User: The target is a PPC domain-containing protein from Opisthokonta, possibly a single domain of it: MAEKQGFDFAIIPSNTTSYVLRVQPGQEIVGALTWFAKRARMRAGFVQTCVGSVSEAVIRMASATADTDQANHIKRVEGCHEIVSLVGTLAVDEDLSYKQHLHVCLSDKDGNTIGGHVISLKVFTTAEIVLGECKQLVFSRPHDPQTGYGELHVGARDPDGLDSTAHAPPSPKKPKEA

The starting minibinder is: SEFEEIYEKYDFDNLTDSDVKQLLYDLAATGVPTTEEIFDLAVAKDNGDKEKFVALAKKVIEKYKNQ

Predicted complex (target, then binder):
């Protein structure tokens, strides 16, 4: 009989590199992060910090119960809100699709807060975002049969440039001239 | 276009629940659809209304594929 096991996390150390971007009024944050991660060729990203404001948002709230058809878990947040926190991970799968798992806490003019799983965040005046990249890791979201969805998988990345005797580093994307 | 790539990625006649979730986030990750369009998609997904979700997703893709 197989034993029920406790924890079996992968333990892979990593250095990090930081990137900084400013998202401008009217731009949408999930799209901006995807564009940035794709262009920077990030393989294991996370949001280190974010400060700013949104004019609109779509978030998914925690489920009150899994068995009720009348629960409304999607919230359209209207009006200007301060970004109190934005946290999460940015993964890239084998098909080079970028997948984000982000949570936000927003506060209104009276200091009331609302938060949840991010679907869309439209910037009001600015969002200043520091992204980290774990240089020795790869984040992906393969299908997890236990949940039925893509869940975070953490893998090791080949060390770039250190004692690399077999291969050149990946080439940067080249624009095509007409 | 980014939207044509998204369209080609999925079999819209046979979306799994995992496909629906991923398609929602692929569309949101473009940063292009309006907040209302993303909200309507998210609500359809959360309600399990796959037929409505597919109709909305195709409409969004068609609207933006040539932009």
């Amino acid at each position: 009989m197989a034993e029920k096991q406790g924890f079996d996390f992968a333990i892979i150390p990593s250095n990090t590199t930081s990137y900084v971007l400013r998202v401008q009024p009217g731009q949408e944050i999930v799209g901006a992060l995807t564009w940035f991660a794709k262009r920077a060729r990030m393989r294991a990203g996370f949001v280190q910090t974010c400060v700013g404001s949104v004019s609109e948002a779509v978030i998914r709230m925690a489920s009150a119960t899994a068995d009720t058809d009348q629960a409304n878990h999607i919230k359209r947040v209207e009006g200007c809100h301060e970004i109190v926190s934005l946290v999460g991970t940015l993964a890239v799968d084998e098909d080079l699709s970028y997948k984000q798992h982000l949570h936000v806490c927003l506060s209104d003019k009276d200091g009331n807060t609302i938060g949840g799983h991010v679907i869309s965040l439209k910037v009001f005046t600015t969002a200043e975002i520091v992204l980290g990249e774990c240089k020795q890791l790869v984040f992906s979201r393969p299908h997890d049969p236990q949940t039925g969805y893509g869940e975070l998988h953490v893998g090791a990345r080949d060390p770039d440039g250190l004692d690399s005797t077999a291969h050149a580093p990946p080439s940067p994307k080249k624009p095509k001239e007409a | 276009s980014e939207f044509e790539e998204i369209y080609e990625k999925y079999d819209f006649d046979n979306l799994t629940d995992s496909d629906v979730k991923q398609l929602l986030y692929d569309l949101a990750a473009t940063g292009v659809p309006t907040t209302e369009e993303i909200f309507d998609l998210a609500v359809a997904k959360d309600n399990g209304d796959k037929e409505k979700f597919v109709a909305l997703a195709k409409k969004v893709i068609e609207k933006y594929k040539n932009q």

Advisor: All structures and outcomes here are computed predictions, not assay measurements.

User: Are Ser18Asp and Phe39Tyr in the binder favourable for binding?

Advisor: They look neutral in the prediction, so neither is kept. Tyr39 covers target Val58, Ile74, Lys75 and Arg76, as phenylalanine does, and position 18 stays marginal.

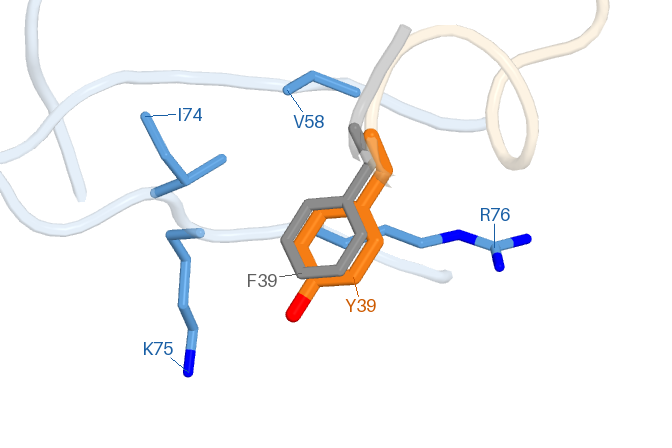
Phe39Tyr beside target Val58, Ile74, Lys75 and Arg76, with the old side chain gray, the new orange and the target blue. In every panel, a dashed line is a polar contact in that particular model; the text counts only contacts that most of the models share.

User: Do Lys21Phe, Phe39Trp and Asp46Leu make the binder stickier?

Advisor: No, it is predicted to be far less sticky, with no reliable placement. Leucine cannot reproduce Asp46's salt bridge to target Arg60 or its hydrogen bond to His73. Tryptophan may crowd its site, and Lys21's contact with target Tyr149 is also at stake.

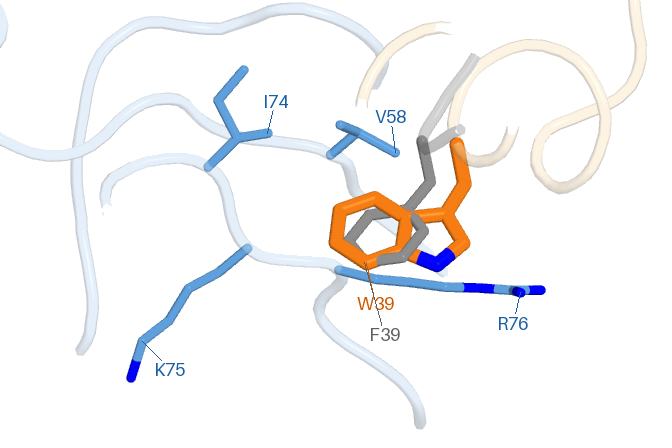
Phe39Trp beside target Val58, Ile74 and Arg76.

User: Do Thr30Gly and Phe39Tyr bring stronger binding than the parent sequence?

Advisor: No, predicted binding weakens greatly. The binder shifts, position 30 stops grazing target Gly31, and Tyr39 loses target Lys75. Glycine may destabilise the binder's second helix.

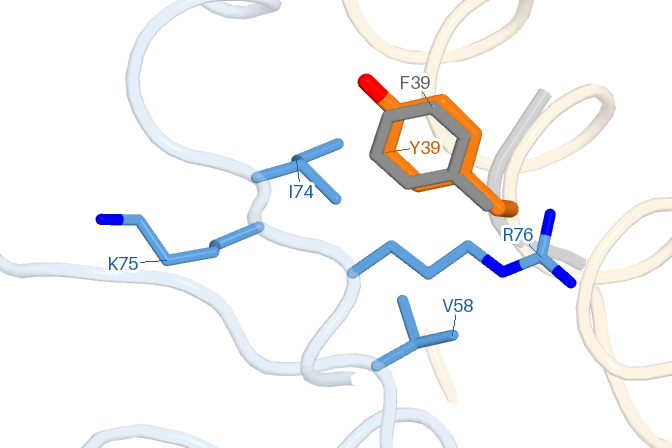
Phe39Tyr beside target Val58, Ile74, Lys75 and Arg76.

User: Are Lys9Glu and Gln22Met favourable?

Advisor: They are predicted to be highly unfavourable. Position 9 loses a faint contact with target Ser97, while Met22 meets target Lys99 as glutamine does. Such small contact changes leave the drop unexplained.

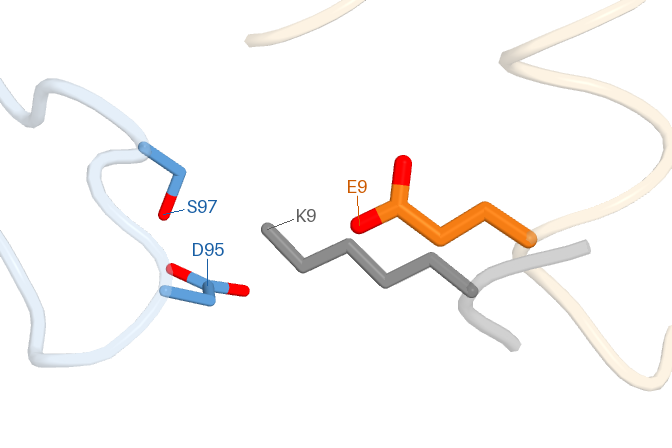
Lys9Glu near target Asp95 and Ser97.

User: Is the binder stickier with Thr35His and Asp46Gln?

Advisor: No, it is modelled as far less sticky. His35 reaches beyond target Glu56 to Ala57, Val58 and Lys122, and hydrogen-bonds to Ser120. But uncharged Gln46 gives up the links to target Arg60 and His73, which may outweigh those gains.

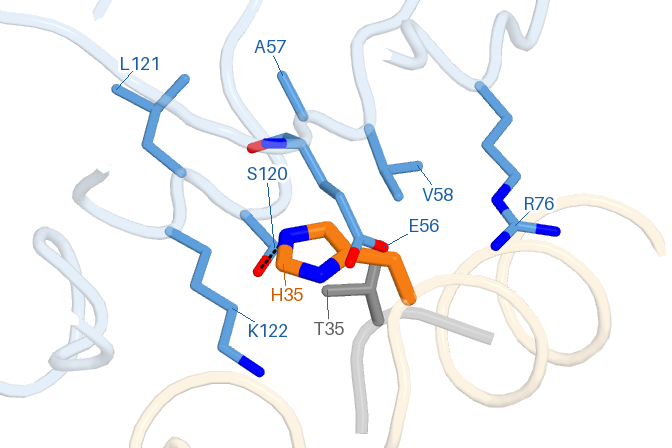
Thr35His among target Glu56, Val58, Ser120 and Lys122.

User: Do Lys21Arg and Ala42Leu strengthen binding?

Advisor: No, computed binding is much weaker. Arg21 retains target Tyr149, and Leu42 touches target Ile119 as well as Ile74. The binder moves, gaining hydrogen bonds to target Tyr98 and Lys99 but separating Asp46 from target Ile74. Leucine may be too bulky here.

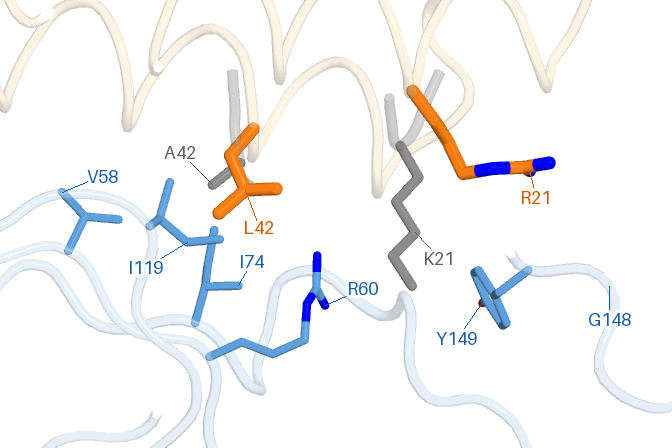
Ala42Leu and Lys21Arg with target Ile74, Ile119 and Tyr149.

User: Are Tyr7Glu and Phe39Tyr favourable?

Advisor: Yes, the prediction is favourable, and both enter the parent sequence. Position 7, in the first helix, has no steady target contact either way, and Tyr39 keeps phenylalanine's partners. The contacts do not explain the gain.

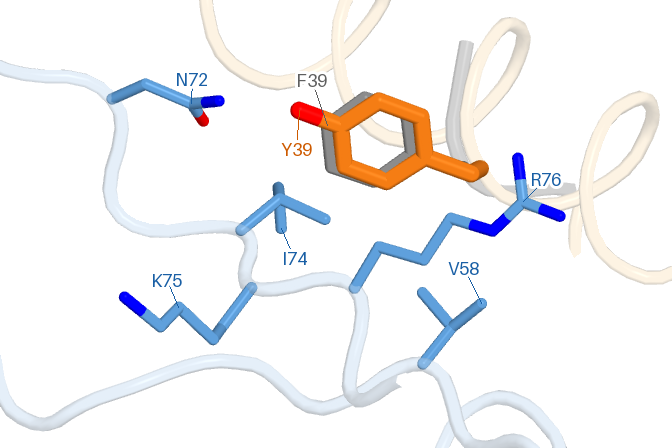
Phe39Tyr beside target Val58, Ile74, Lys75 and Arg76.

User: Do Glu4Gln and Ala42Met make it stickier?

Advisor: No, predicted stickiness falls sharply, and the model cannot place the binder confidently. Glu4 lies outside the interface, whereas Ala42 rests against target Ile74. As with leucine, a larger side chain may not fit.

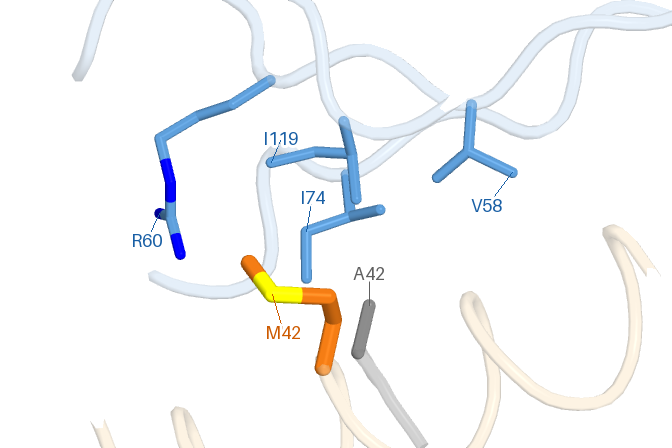
Ala42Met near target Ile74 and Ile119.

User: Do Glu4Lys, Ala28Lys and Asp46Glu give stronger binding?

Advisor: No, predicted binding is far weaker, with no dependable complex. Binder Ala28 skims a largely nonpolar patch around target Val30 and Ile119, which may not suit lysine. Lengthening Asp46 could also disturb its hydrogen bond to the target's His73 backbone.

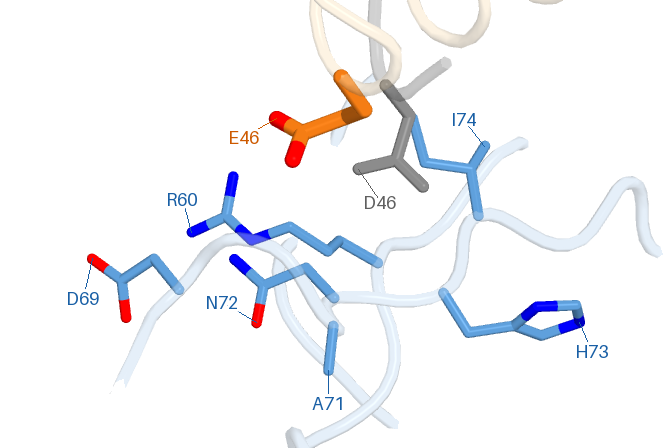
Asp46Glu near target Arg60, His73 and Ile74.

User: Are Ala28Ser and Lys45Ala favourable?

Advisor: Yes, both are carried forward as a predicted improvement. Serine's hydroxyl turns a glancing contact into a hydrogen bond with the target's Ile119 backbone. Position 45 has no steady contact before or after, although lysine sits near the like-charged target Arg60 in the starting model. Either substitution could contribute.

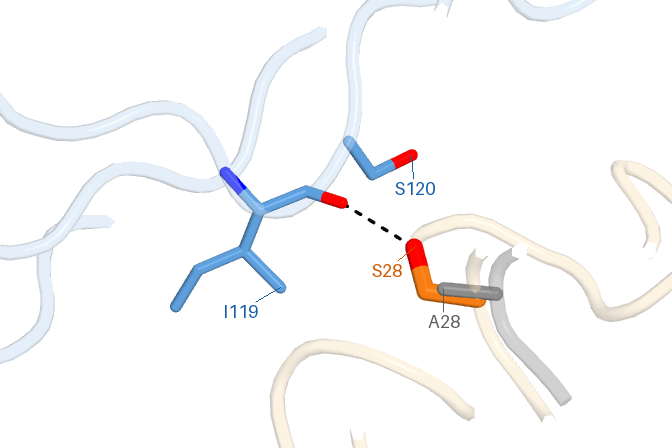
Ala28Ser beside target Ile119 and Ser120.

User: Do Ser28Met, Val32Glu and Ile61Val make it stickier?

Advisor: Yes, it is predicted to be stickier, and all three join the parent sequence. Met28 trades serine's hydrogen bond for packing against target Val30 and Ser120, plausibly suiting its flexible, nonpolar chain. Positions 32 and 61 stay off the interface.

The binder also resettles. Gln22 meets target Ser97 and replaces Tyr25 in hydrogen-bonding to the target's Tyr98 backbone. Lys21 leaves target Tyr149, and Lys9 approaches the like-charged target Lys38. No substitution can be credited alone.

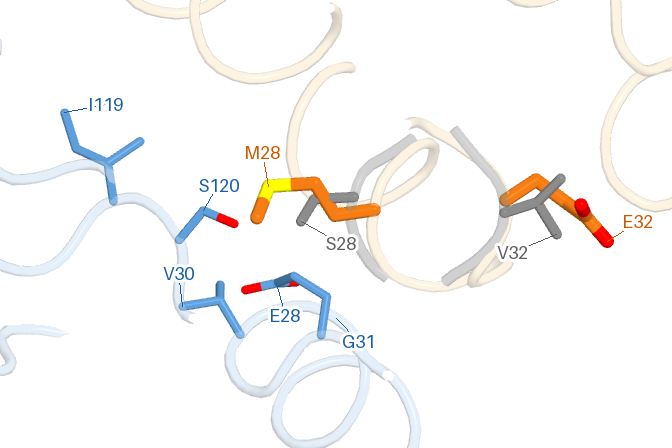
Ser28Met and Val32Glu near target Val30, Ile119 and Ser120, with the old binder overlaid on the new pose.

User: Do Gln22Met, Met28Leu and Asp46Glu strengthen binding?

Advisor: No, predicted binding weakens. Methionine's side chain cannot make Gln22's hydrogen bond to target Tyr98, and Leu28 keeps target Val30 but misses Ser120. Glu46 preserves the salt bridge to target Arg60, so the other two look likelier causes.

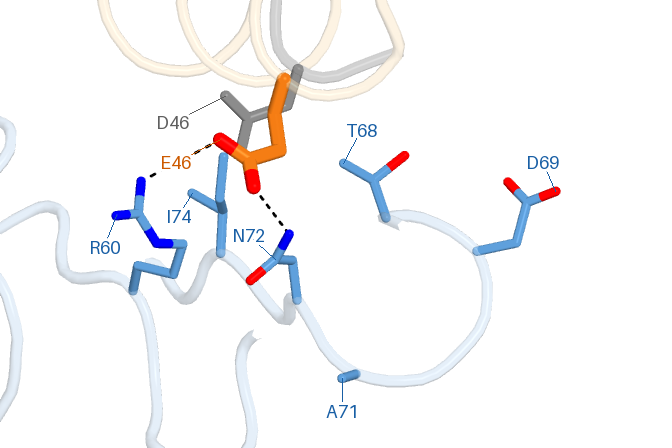
Asp46Glu beside target Arg60 and Ile74.

User: Are Glu36Leu and Tyr39Ser favourable?

Advisor: They are computed to be very unfavourable. Ser39 hydrogen-bonds to target Ser120 but leaves Ile74 and Arg76, suggesting that a small polar group cannot replace the ring. The binder shifts, Ile38 loses target Ser120, and position 36 brushes target Glu28 instead of Arg76.

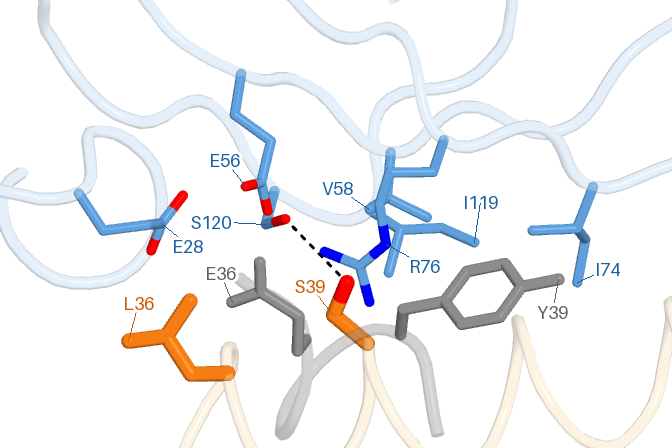
Tyr39Ser and Glu36Leu with target Glu28, Val58, Ile74, Arg76 and Ser120.

User: Do Thr35Lys and Ile38Thr make it stickier?

Advisor: No, the prediction is far less sticky and the binding position uncertain. In the parent sequence, Thr35 touches target Glu56 and Ile38 touches target Ser120. Lysine might pair with that glutamate but would also be near target Lys122, while threonine offers less nonpolar surface than isoleucine.

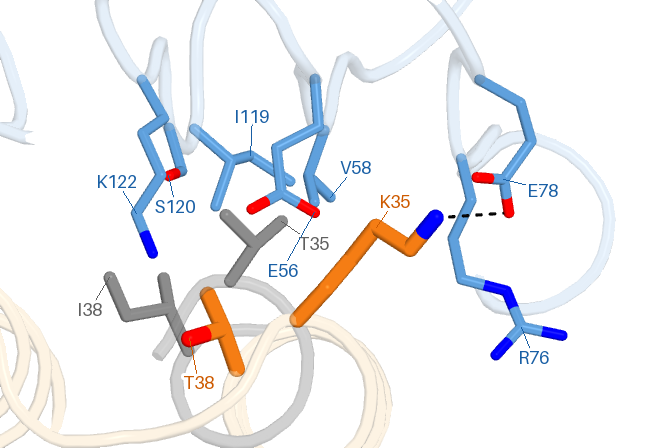
Thr35Lys and Ile38Thr near target Glu56, Ser120 and Lys122.

User: Do Tyr25Trp and Met28His bring stronger binding?

Advisor: No, modelled binding weakens substantially. His28 adds hydrogen bonds to target Glu28 and the Ile119 backbone, but Trp25 exchanges target Tyr98 for Lys99. The binder moves and Gln22 loses target Ser97 and Tyr98, perhaps because the new rings need more room.

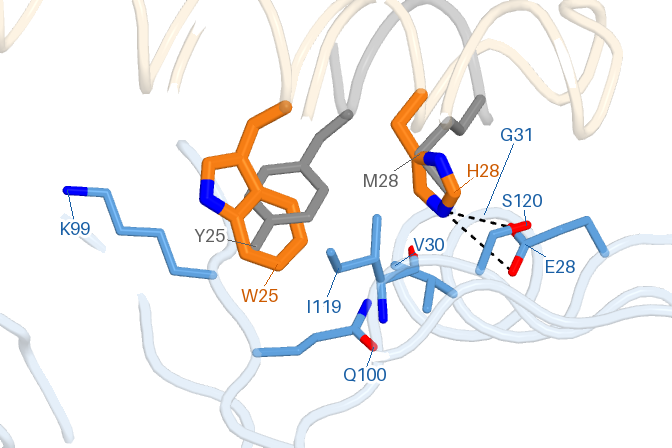
Met28His and Tyr25Trp with target Glu28, Val30, Lys99 and Ile119.

User: Are Ile38Val and Ala42Gly favourable?

Advisor: They are predicted to be strongly unfavourable. Val38 still meets target Ser120, but Gly42 loses alanine's contact with target Ile119, only grazes Ile74 and may loosen the third helix. Gln22 again leaves target Ser97 and Tyr98, although Lys21 and Tyr25 gain contacts.

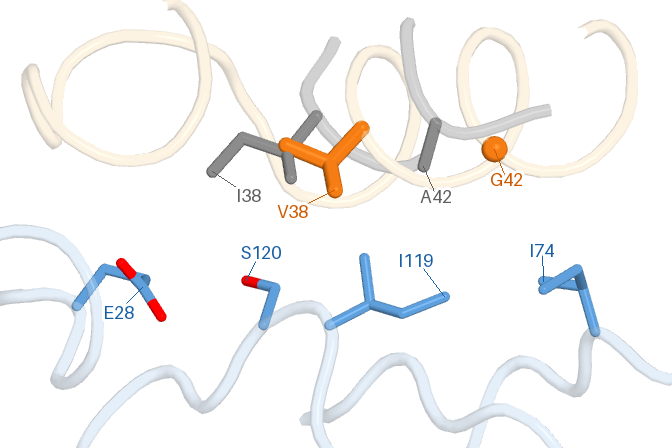
Ile38Val and Ala42Gly near target Ile74, Ile119 and Ser120.

User: Do Glu36Arg and Tyr39Phe make it stickier?

Advisor: No, it is predicted to be about equally sticky, so the parent sequence stands. Phe39 keeps target Val58, Ile74 and Arg76 and adds Lys75, suggesting the hydroxyl is dispensable. Arg36 lies more closely against target Arg76 than glutamate does, where packing and charge repulsion may cancel.

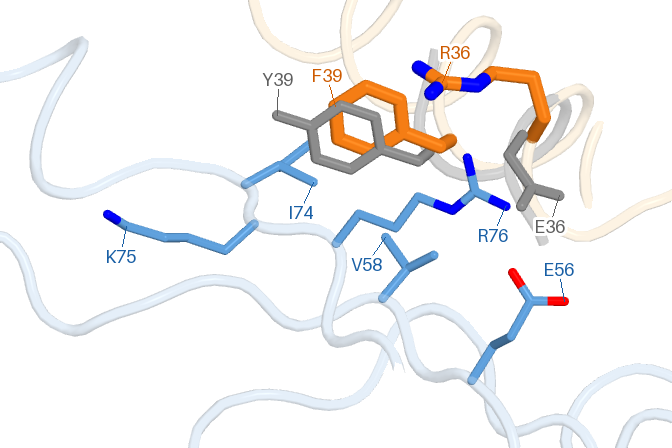
Tyr39Phe and Glu36Arg beside target Val58, Ile74, Lys75 and Arg76.

User: Which design comes out best?

Advisor: The best carries Tyr7Glu, Ala28Met, Val32Glu, Phe39Tyr, Lys45Ala and Ile61Val. It is predicted to bind far better than the start, through a confidently modelled interface: SEFEEIEEKYDFDNLTDSDVKQLLYDLMATGEPTTEEIYDLAVAADNGDKEKFVALAKKVVEKYKNQ

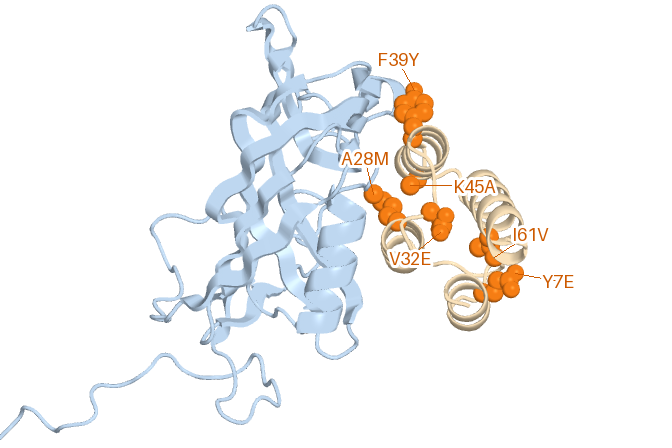
The final complex, with the target pale blue, the binder pale orange and side chains that differ from the start as orange spheres.

User: What does this target want from a binder?

Advisor: Every variant combines substitutions, so preferences at single positions are inferred. On the binder's third helix, the predictions favour phenylalanine or tyrosine at 39 over target Val58, Ile74 and Arg76, and an acidic residue at 46 facing target Arg60. They favour keeping small Ala42 against target Ile119, nonpolar Val43 against Ile74, Ile38 against Ser120 and Thr35 beside Glu56.

On the second helix, they favour hydrogen-bonding Gln22 at the target's Tyr98 backbone, aromatic Tyr25 against target Val30, Tyr98 and Gln100, and flexible Met28 against target Val30 and Ser120. Binder Asp26, paired with target Lys38, and Ala29, against target Thr34 and Trp35, also carry the interface but are untested.

The predictions argue against glycine in these helices, bulk at 42, tryptophan at 25 or 39, serine at 39 and an uncharged residue at 46. Extra hydrogen bonds are no guarantee of better predicted binding when existing packing or a salt bridge is lost.